Biochemist: A tryptophan on one of the target's strands meets two different loops of this nanobody. The target is acetone carboxylase from Agrococcus casei, possibly just one domain of it.

Target sequence: MTMLGFGSTPTYPQCSKTACREEAKWVVNWRNPKIHDADRIKQWAACDDHRDELYDFVAARDFPVSITPFGIEVSEI

Starting nanobody: DVQLVESGGGLVQAGGSLRVSCAASGRTSSLAAMGWFRQAPGKEREFVAAIGLFVIEIYYADSVKGRFTISRDSAKNTVYLQMNSLKPEDTAVYYCAASLNIDGDYIRGTSFYDYWGQGTQVTVSS

In silico complex, binder last:
Amino acid sequence: MTMLGFGSTPTYPQCSKTACREEAKWVVNWRNPKIHDADRIKQWAACDDHRDELYDFVAARDFPVSITPFGIEVSEI
Amino acid sequence: DVQLVESGGGLVQAGGSLRVSCAASGRTSSLAAMGWFRQAPGKEREFVAAIGLFVIEIYYADSVKGRFTISRDSAKNTVYLQMNSLKPEDTAVYYCAASLNIDGDYIRGTSFYDYWGQGTQVTVSS
Repeated sequence: MTMLGFGSTPTYPQCSKTACREEAKWVVNWRNPKIHDADRIKQWAACDDHRDELYDFVAARDFPVSITPFGIEVSEI
Repeated sequence: DVQLVESGGGLVQAGGSLRVSCAASGRTSSLAAMGWFRQAPGKEREFVAAIGLFVIEIYYADSVKGRFTISRDSAKNTVYLQMNSLKPEDTAVYYCAASLNIDGDYIRGTSFYDYWGQGTQVTVSS
């Protein structure tokens, strides 16, 4: 008997906030504009409760940041 | 305006265990990570372990994986380093460090860290 979905099962992302175990519904997309290789986009997963907090943490540093629903592709920020 | 205070260092026999801790105080709300470095006499300061304070990240130096565990108290900005199976080569001053930088790709480098403690001596005798 094998588990259904091994290797192909979609994973539910967990909120990136420490100690949070809620399902992520949002992505906080950001980059560090001061670092050459940071032109690539960094992503944190966020639940409803932590979405704005994760966003604000990045925004306080004046880094480019946006919120998208989970599953949306972001190519630039 | 962030102060880091290490505690828990001391003398221990090889094969033994020791736990060091680091408490951050002051304007800690913007801290993104804390970590441990160590420096033996005549050597460069080297990365030991780090943990994310805001988002989940944990890293270890290869030389301590499986023996050391970094953890945090979720109610405080306090991190711990549990050191098991200690060897004489682990003898060093252990420094706590803290960072405002959220780019965890660089968490192993000393330049990632904005604040440093004064260190606590760990001595492992054979």

How do they fit together?

Structural biologist: That tryptophan is W44, numbering sequentially along each chain rather than by an antibody scheme. The binder's CDR2 lies between it and the target loop around T18, CDR3 reaches across it to the helix bearing F57 and R61, and CDR1 touches that helix too. All structures and binding effects here are computed estimates that experiments would have to confirm.

Biochemist: Each trial is compared with the reference, the best design so far. Hypothetically, would L to I at position 53, in CDR2, make binding worse or better?

Structural biologist: Worse, by prediction. The binder's L53 hydrogen-bonds through its backbone to the target's T18, and the variant has no reliable pose. Isoleucine branches close to the main chain, which might disturb the loop.

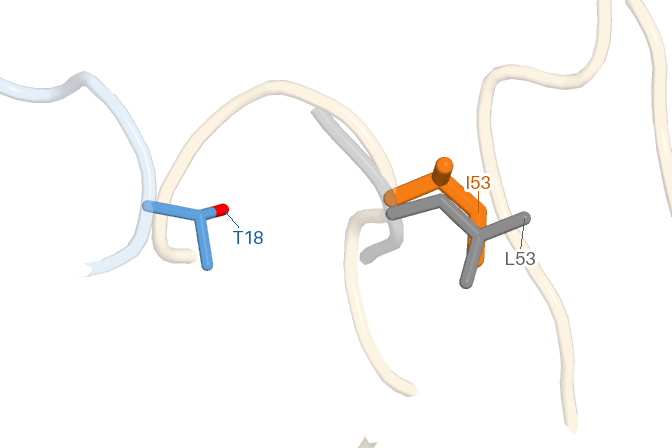
L to I at position 53 near the target's T18, with the old side chain gray, the new one orange and the target's residues blue. Only one of the repeated predictions is pictured each time, with dashes for its possible hydrogen bonds; the text follows the consensus of the predictions, so the two can differ.

Biochemist: Would L to S at position 53 outcompete the reference?

Structural biologist: No, it is predicted to lose. Serine could make the same backbone bond to the target's T18, yet no convincing complex emerges. Since smaller does no better than branched, leucine's particular shape may support the loop.

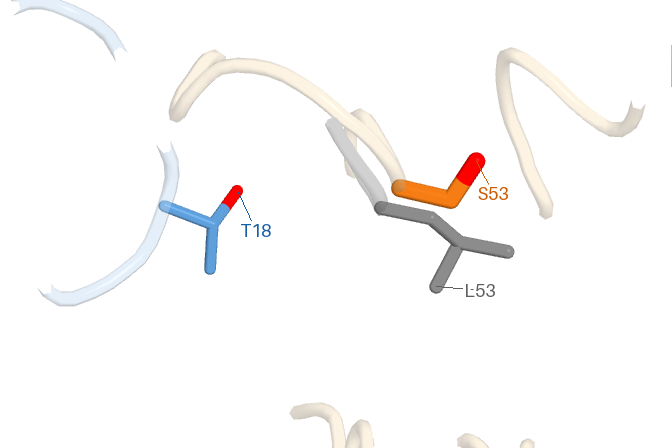
L to S at position 53, beside the target's T18.

Biochemist: Would I to F at position 102, in CDR3, tighten or loosen the grip?

Structural biologist: Loosen it, in the model. The binder's I102 nestles among the target's W30, W44, F57, V58, R61 and F63, a largely hydrophobic pocket. Phenylalanine cannot be placed with confidence. It is suitably greasy, but its rigid ring is probably too large.

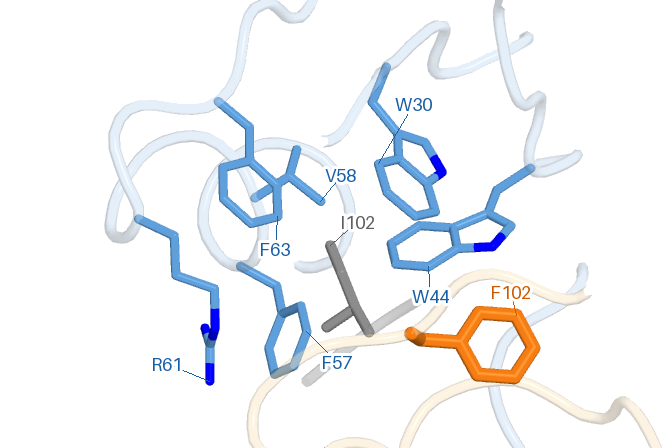
I to F at position 102, among the target's W30, W44, F57, V58, R61 and F63.

Biochemist: Would D to K at position 103 be expected to give weaker binding?

Structural biologist: Yes, far weaker binding is predicted. The binder's D103, in CDR3, forms a salt bridge with the target's K42, and the variant finds no dependable pose. Reversing the charge presumably turns attraction into repulsion.

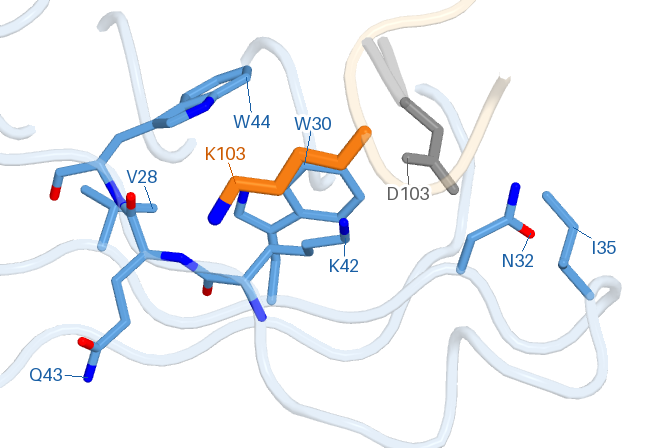
D to K at position 103, laid onto the earlier design's pose, near target residues including W30, N32, K42 and W44.

Biochemist: Would L to H at position 53 make a worse binder or a better one?

Structural biologist: A worse one, as computed. Leucine's backbone bond to the target's T18 gives way to an uncertain placement. Isoleucine, serine and histidine differ widely, so their common problem may be the loss of leucine, although a backbone contact alone cannot explain that.

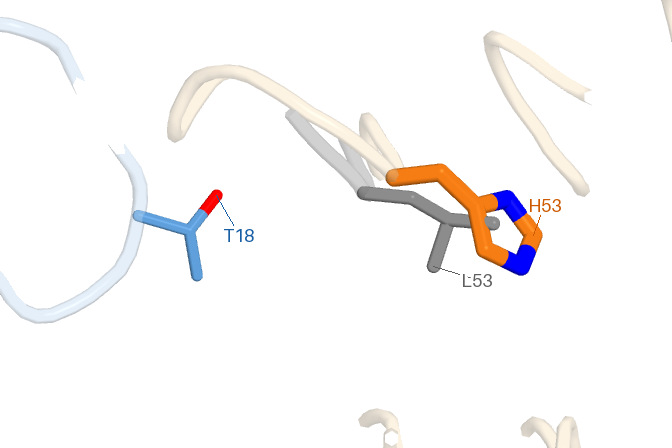
L to H at position 53, beside the target's T18.

Biochemist: Would V to L at position 55 beat the reference to the target?

Structural biologist: No, it is expected to lose by a wide margin. The binder's V55, in CDR2, rests against the target's S16 and W44, while the leucine variant has no trustworthy pose. Both are hydrophobic, so I suspect there is no room for the extra length.

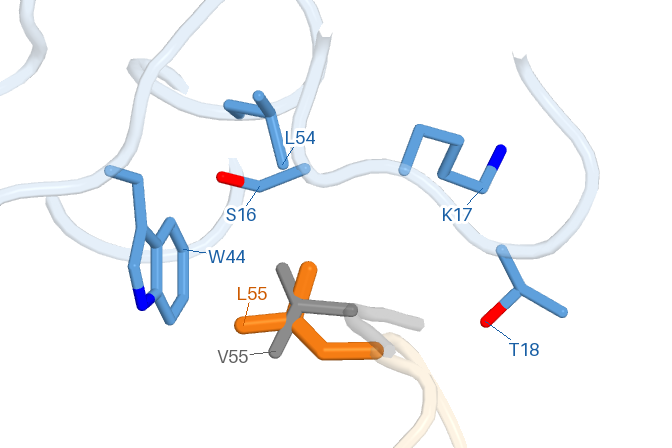
V to L at position 55, near the target's S16, K17, T18, W44 and L54.

Biochemist: Does S to T at position 29, in CDR1, tighten the hold or loosen it?

Structural biologist: Neither, the prediction suggests. Serine only grazes the target's F57, and so does threonine. The binder's D103 gains packing against the target's W30, without evident benefit. An extra methyl at the rim seems to matter little.

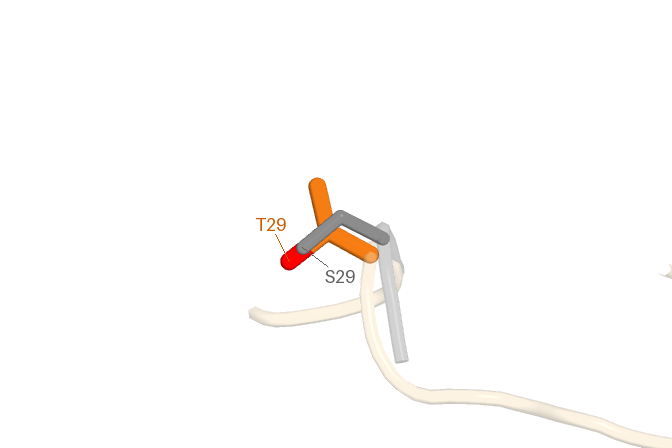
S to T at position 29, with no target residue close enough to be drawn.

Biochemist: Should we expect F to W at position 54 to bind less well?

Structural biologist: Yes, weaker binding is predicted. The binder's F54, in CDR2, packs against the target's K17, W44, E53, L54 and F57, and its backbone hydrogen-bonds with that of T18. With tryptophan, the pose is unresolved. The larger ring may overfill a space that phenylalanine already fits.

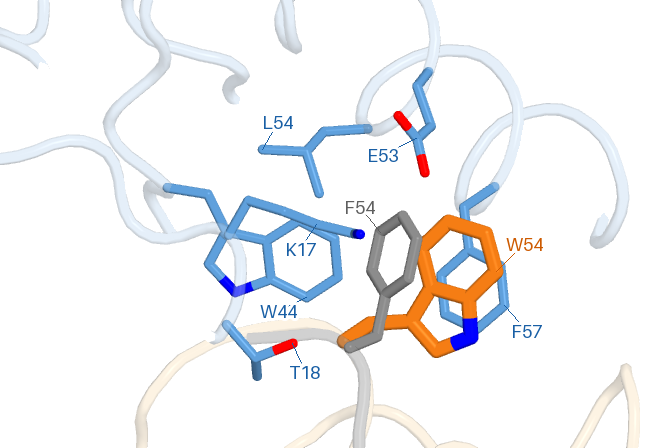
F to W at position 54, among the target's K17, T18, W44, E53, L54 and F57.

Biochemist: And F to Y at position 54, worse or better?

Structural biologist: Predicted to be worse. Phenylalanine's broad packing around the target's W44 and F57 is replaced by no credible arrangement. Tyrosine adds only a hydroxyl, but like tryptophan it brings both bulk and a polar group, and either could be unwelcome here.

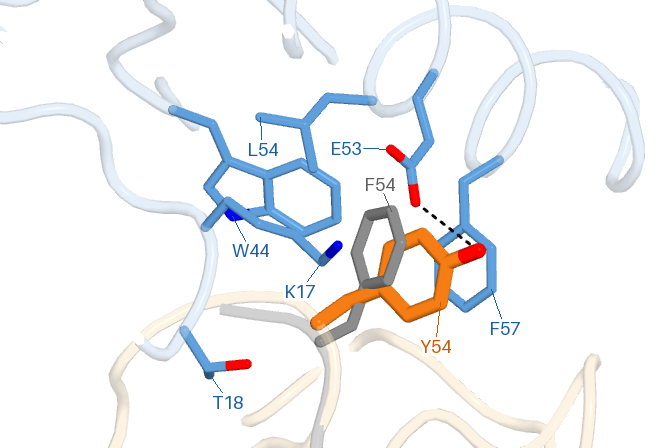
F to Y at position 54, among the target's K17, T18, W44, E53, L54 and F57.

Biochemist: Would D to W at position 105 outcompete the reference?

Structural biologist: No, on the modelling it would lose. The binder's D105, in CDR3, forms salt bridges with the target's R40 and K42, and the variant does not dock convincingly. A bulky neutral ring cannot supply the charge this basic patch appears to favor.

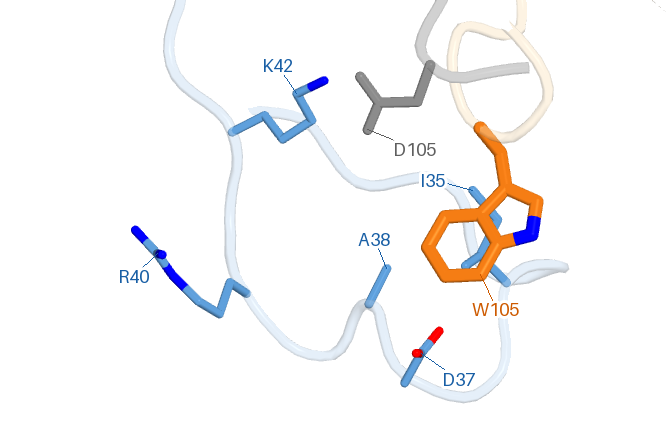
D to W at position 105, near the target's I35, D37, A38, R40 and K42.

Biochemist: Would S to Y at position 30, in CDR1, strengthen or slacken the grip?

Structural biologist: Slacken it, by prediction. The binder's S30 uses its backbone to hydrogen-bond to the target's R61. With tyrosine there is no firm pose. The ring might sit awkwardly by the target's helix, but the contacts do not establish that.

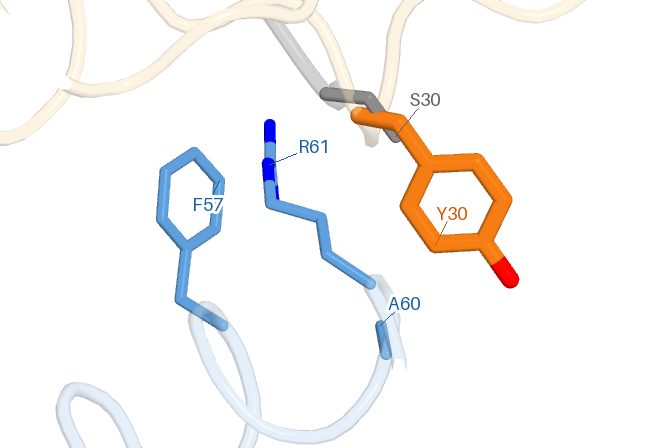
S to Y at position 30, near the target's F57, A60 and R61.

Biochemist: Would one expect poorer binding from I to Y at position 102?

Structural biologist: Yes, much poorer binding is predicted. Isoleucine fills the pocket around the target's W30, W44 and F63, whereas tyrosine yields no reliable complex. It likely shares phenylalanine's size problem and adds the cost of burying a hydroxyl.

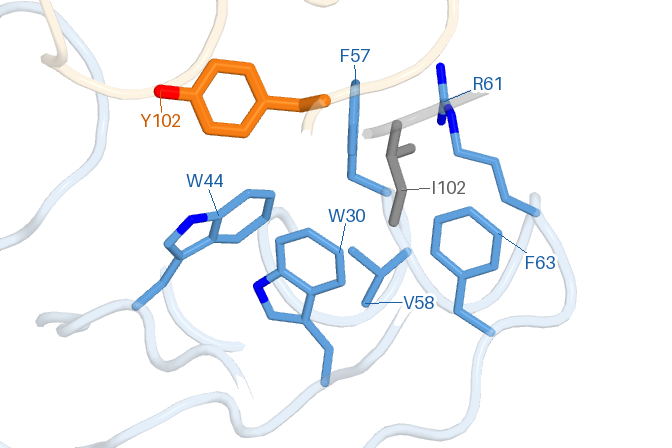
I to Y at position 102, among the target's W30, W44, F57, V58, R61 and F63.

Biochemist: Hypothetically, is S to I at position 30 worse for binding or better?

Structural biologist: Worse, in the computation. Serine's backbone bond to the target's R61 is again replaced by an uncertain pose. Isoleucine and tyrosine are both bulkier and more hydrophobic than serine, a combination this spot may not suit.

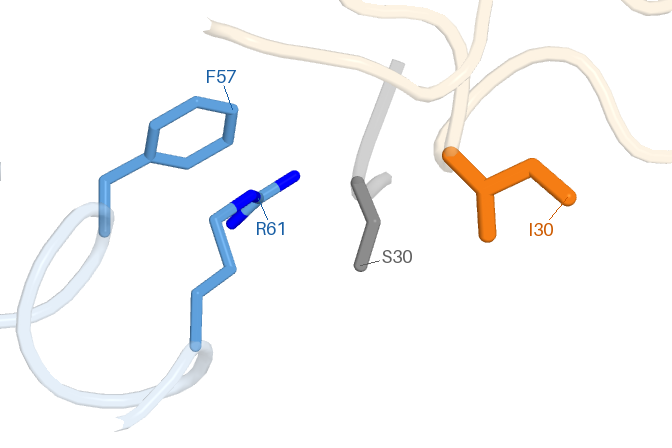
S to I at position 30, near the target's F57 and R61.

Biochemist: Would G to S at position 52, in CDR2, win out over the reference?

Structural biologist: No, it is predicted to fall behind. The glycine only brushes the target's T18, and the serine variant lacks a settled pose. So faint a contact explains little. Perhaps the loop needs glycine's compactness or backbone freedom.

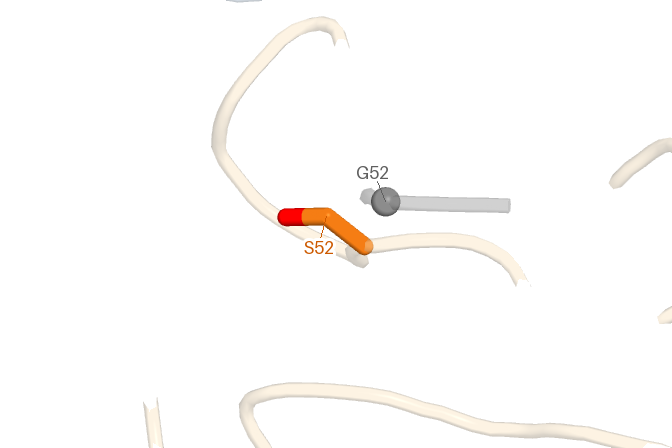
G to S at position 52, with no target residue close enough to be drawn.

Biochemist: Would S to E at position 30 tighten or loosen the grip?

Structural biologist: Neither, as modelled. Glutamate keeps the backbone bond to the target's R61 but makes no salt bridge. The binder's D103 gains packing on the target's W30, while its framework R72 loses a hydrogen bond to the target's T18. Since glutamate is also larger than serine, size alone seems not to be the obstacle here, and polarity may matter more.

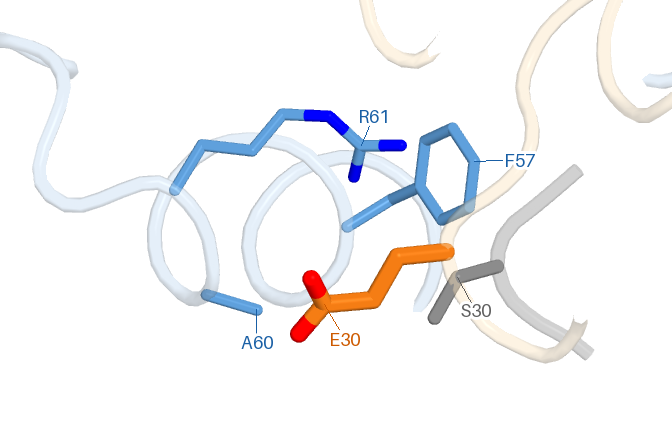
S to E at position 30, near the target's F57, A60 and R61.

Biochemist: Should V to Y at position 55 be expected to bind less well?

Structural biologist: Yes, far weaker binding is expected. Valine's fit against the target's S16 and W44 gives way to no dependable placement. Together with leucine, this suggests a tight space that rejects longer side chains, aliphatic or aromatic.

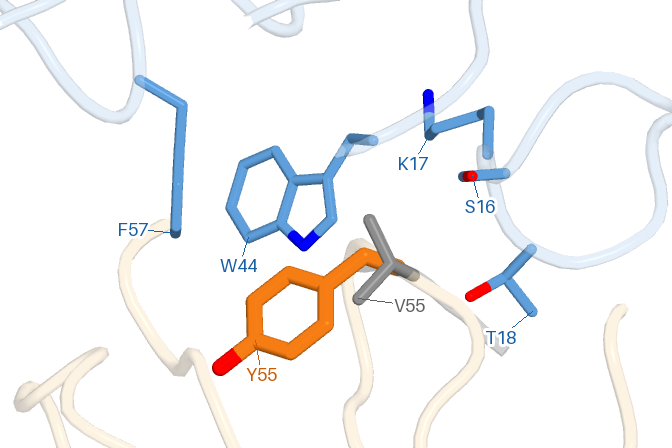
V to Y at position 55, near the target's S16, K17, T18, W44 and F57.

Biochemist: Would L to D at position 100, in CDR3, make the binder worse or better?

Structural biologist: Better, by prediction, so this becomes the reference. Leucine and aspartate both hydrogen-bond to the target's R61 through the backbone. The binder's D103 gains packing on the target's W30, but that also appears in variants that merely tie, so the contacts do not explain the gain. A negative charge near R61 may help, although no salt bridge is seen.

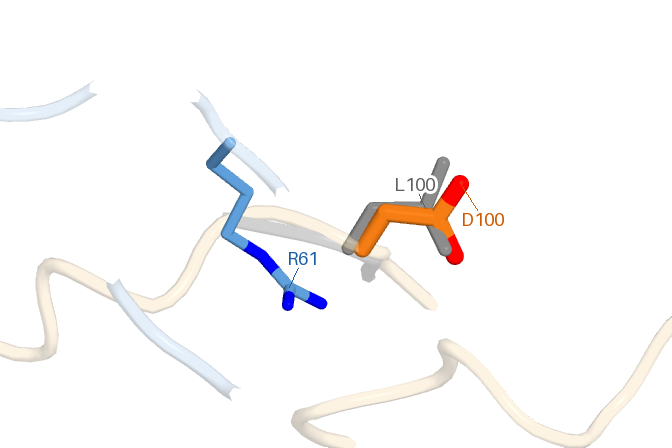
L to D at position 100, beside the target's R61.

Biochemist: With D100 in place, would I to R at position 56, in CDR2, outcompete the reference?

Structural biologist: Yes, it is predicted to, and it is carried forward. Isoleucine packs on the target's S16, K17 and T18, with a backbone-to-backbone bond to S16. Arginine keeps that bond, packs on the target's Q14, and hydrogen-bonds to the backbone of C15, K17 and C20. Its long side chain ends in hydrogen-bond donors, well suited to a loop's exposed carbonyls. That plausibly outweighs the backbone hydrogen bond to T18 that the binder's F54 gives up.

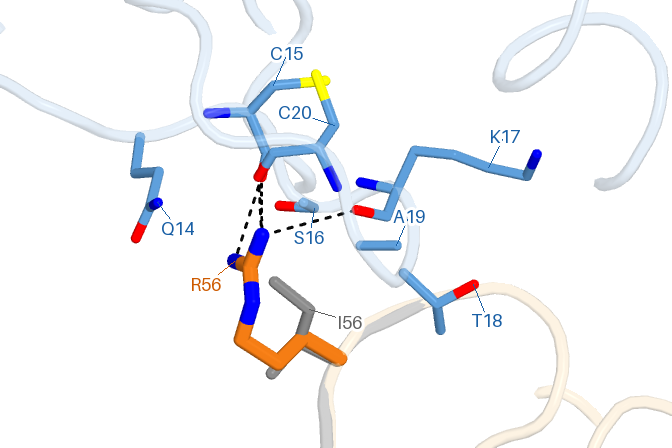
I to R at position 56, beside the target's loop from Q14 to C20.

Biochemist: Which design is best overall?

Structural biologist: The one carrying both L to D at position 100 and I to R at position 56. It is predicted to bind far better than the start, with moderate confidence in the interface.

Final sequence: DVQLVESGGGLVQAGGSLRVSCAASGRTSSLAAMGWFRQAPGKEREFVAAIGLFVREIYYADSVKGRFTISRDSAKNTVYLQMNSLKPEDTAVYYCAASDNIDGDYIRGTSFYDYWGQGTQVTVSS

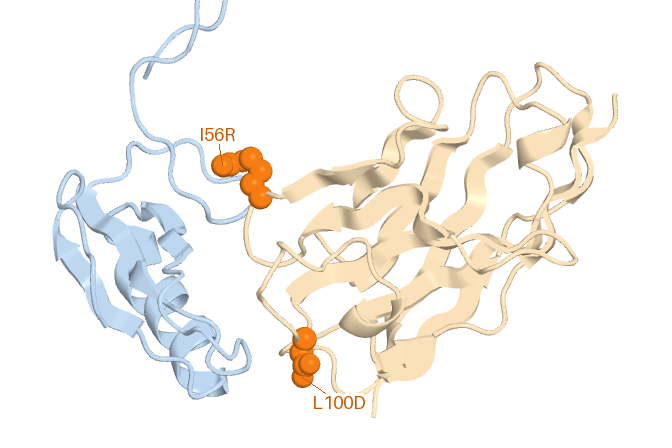
The whole final complex, with the target pale blue, the binder pale orange and the side chains that differ from the start as orange spheres.

Biochemist: So what does this target want from a binder?

Structural biologist: The predictions favor a closely fitted hydrophobic core around the target's W44 and F57, supplied by the binder's F54, V55 and I102. Each larger replacement tried there fares worse. The binder's A32 and Y106 add packing on the target's F57 and I35, though neither is varied.

Around that core, they favor the binder's acidic D103 and D105 facing the target's basic patch at R40 and K42, aspartate at binder position 100 near the target's R61, and arginine at binder position 56 to engage the backbone of the target's loop. They also favor keeping the binder's G52 and L53, and a polar residue such as serine or glutamate at its position 30. The changes they advise against are enlarging the core residues, removing or reversing the acidic charges, and putting a bulky hydrophobic side chain at binder position 30.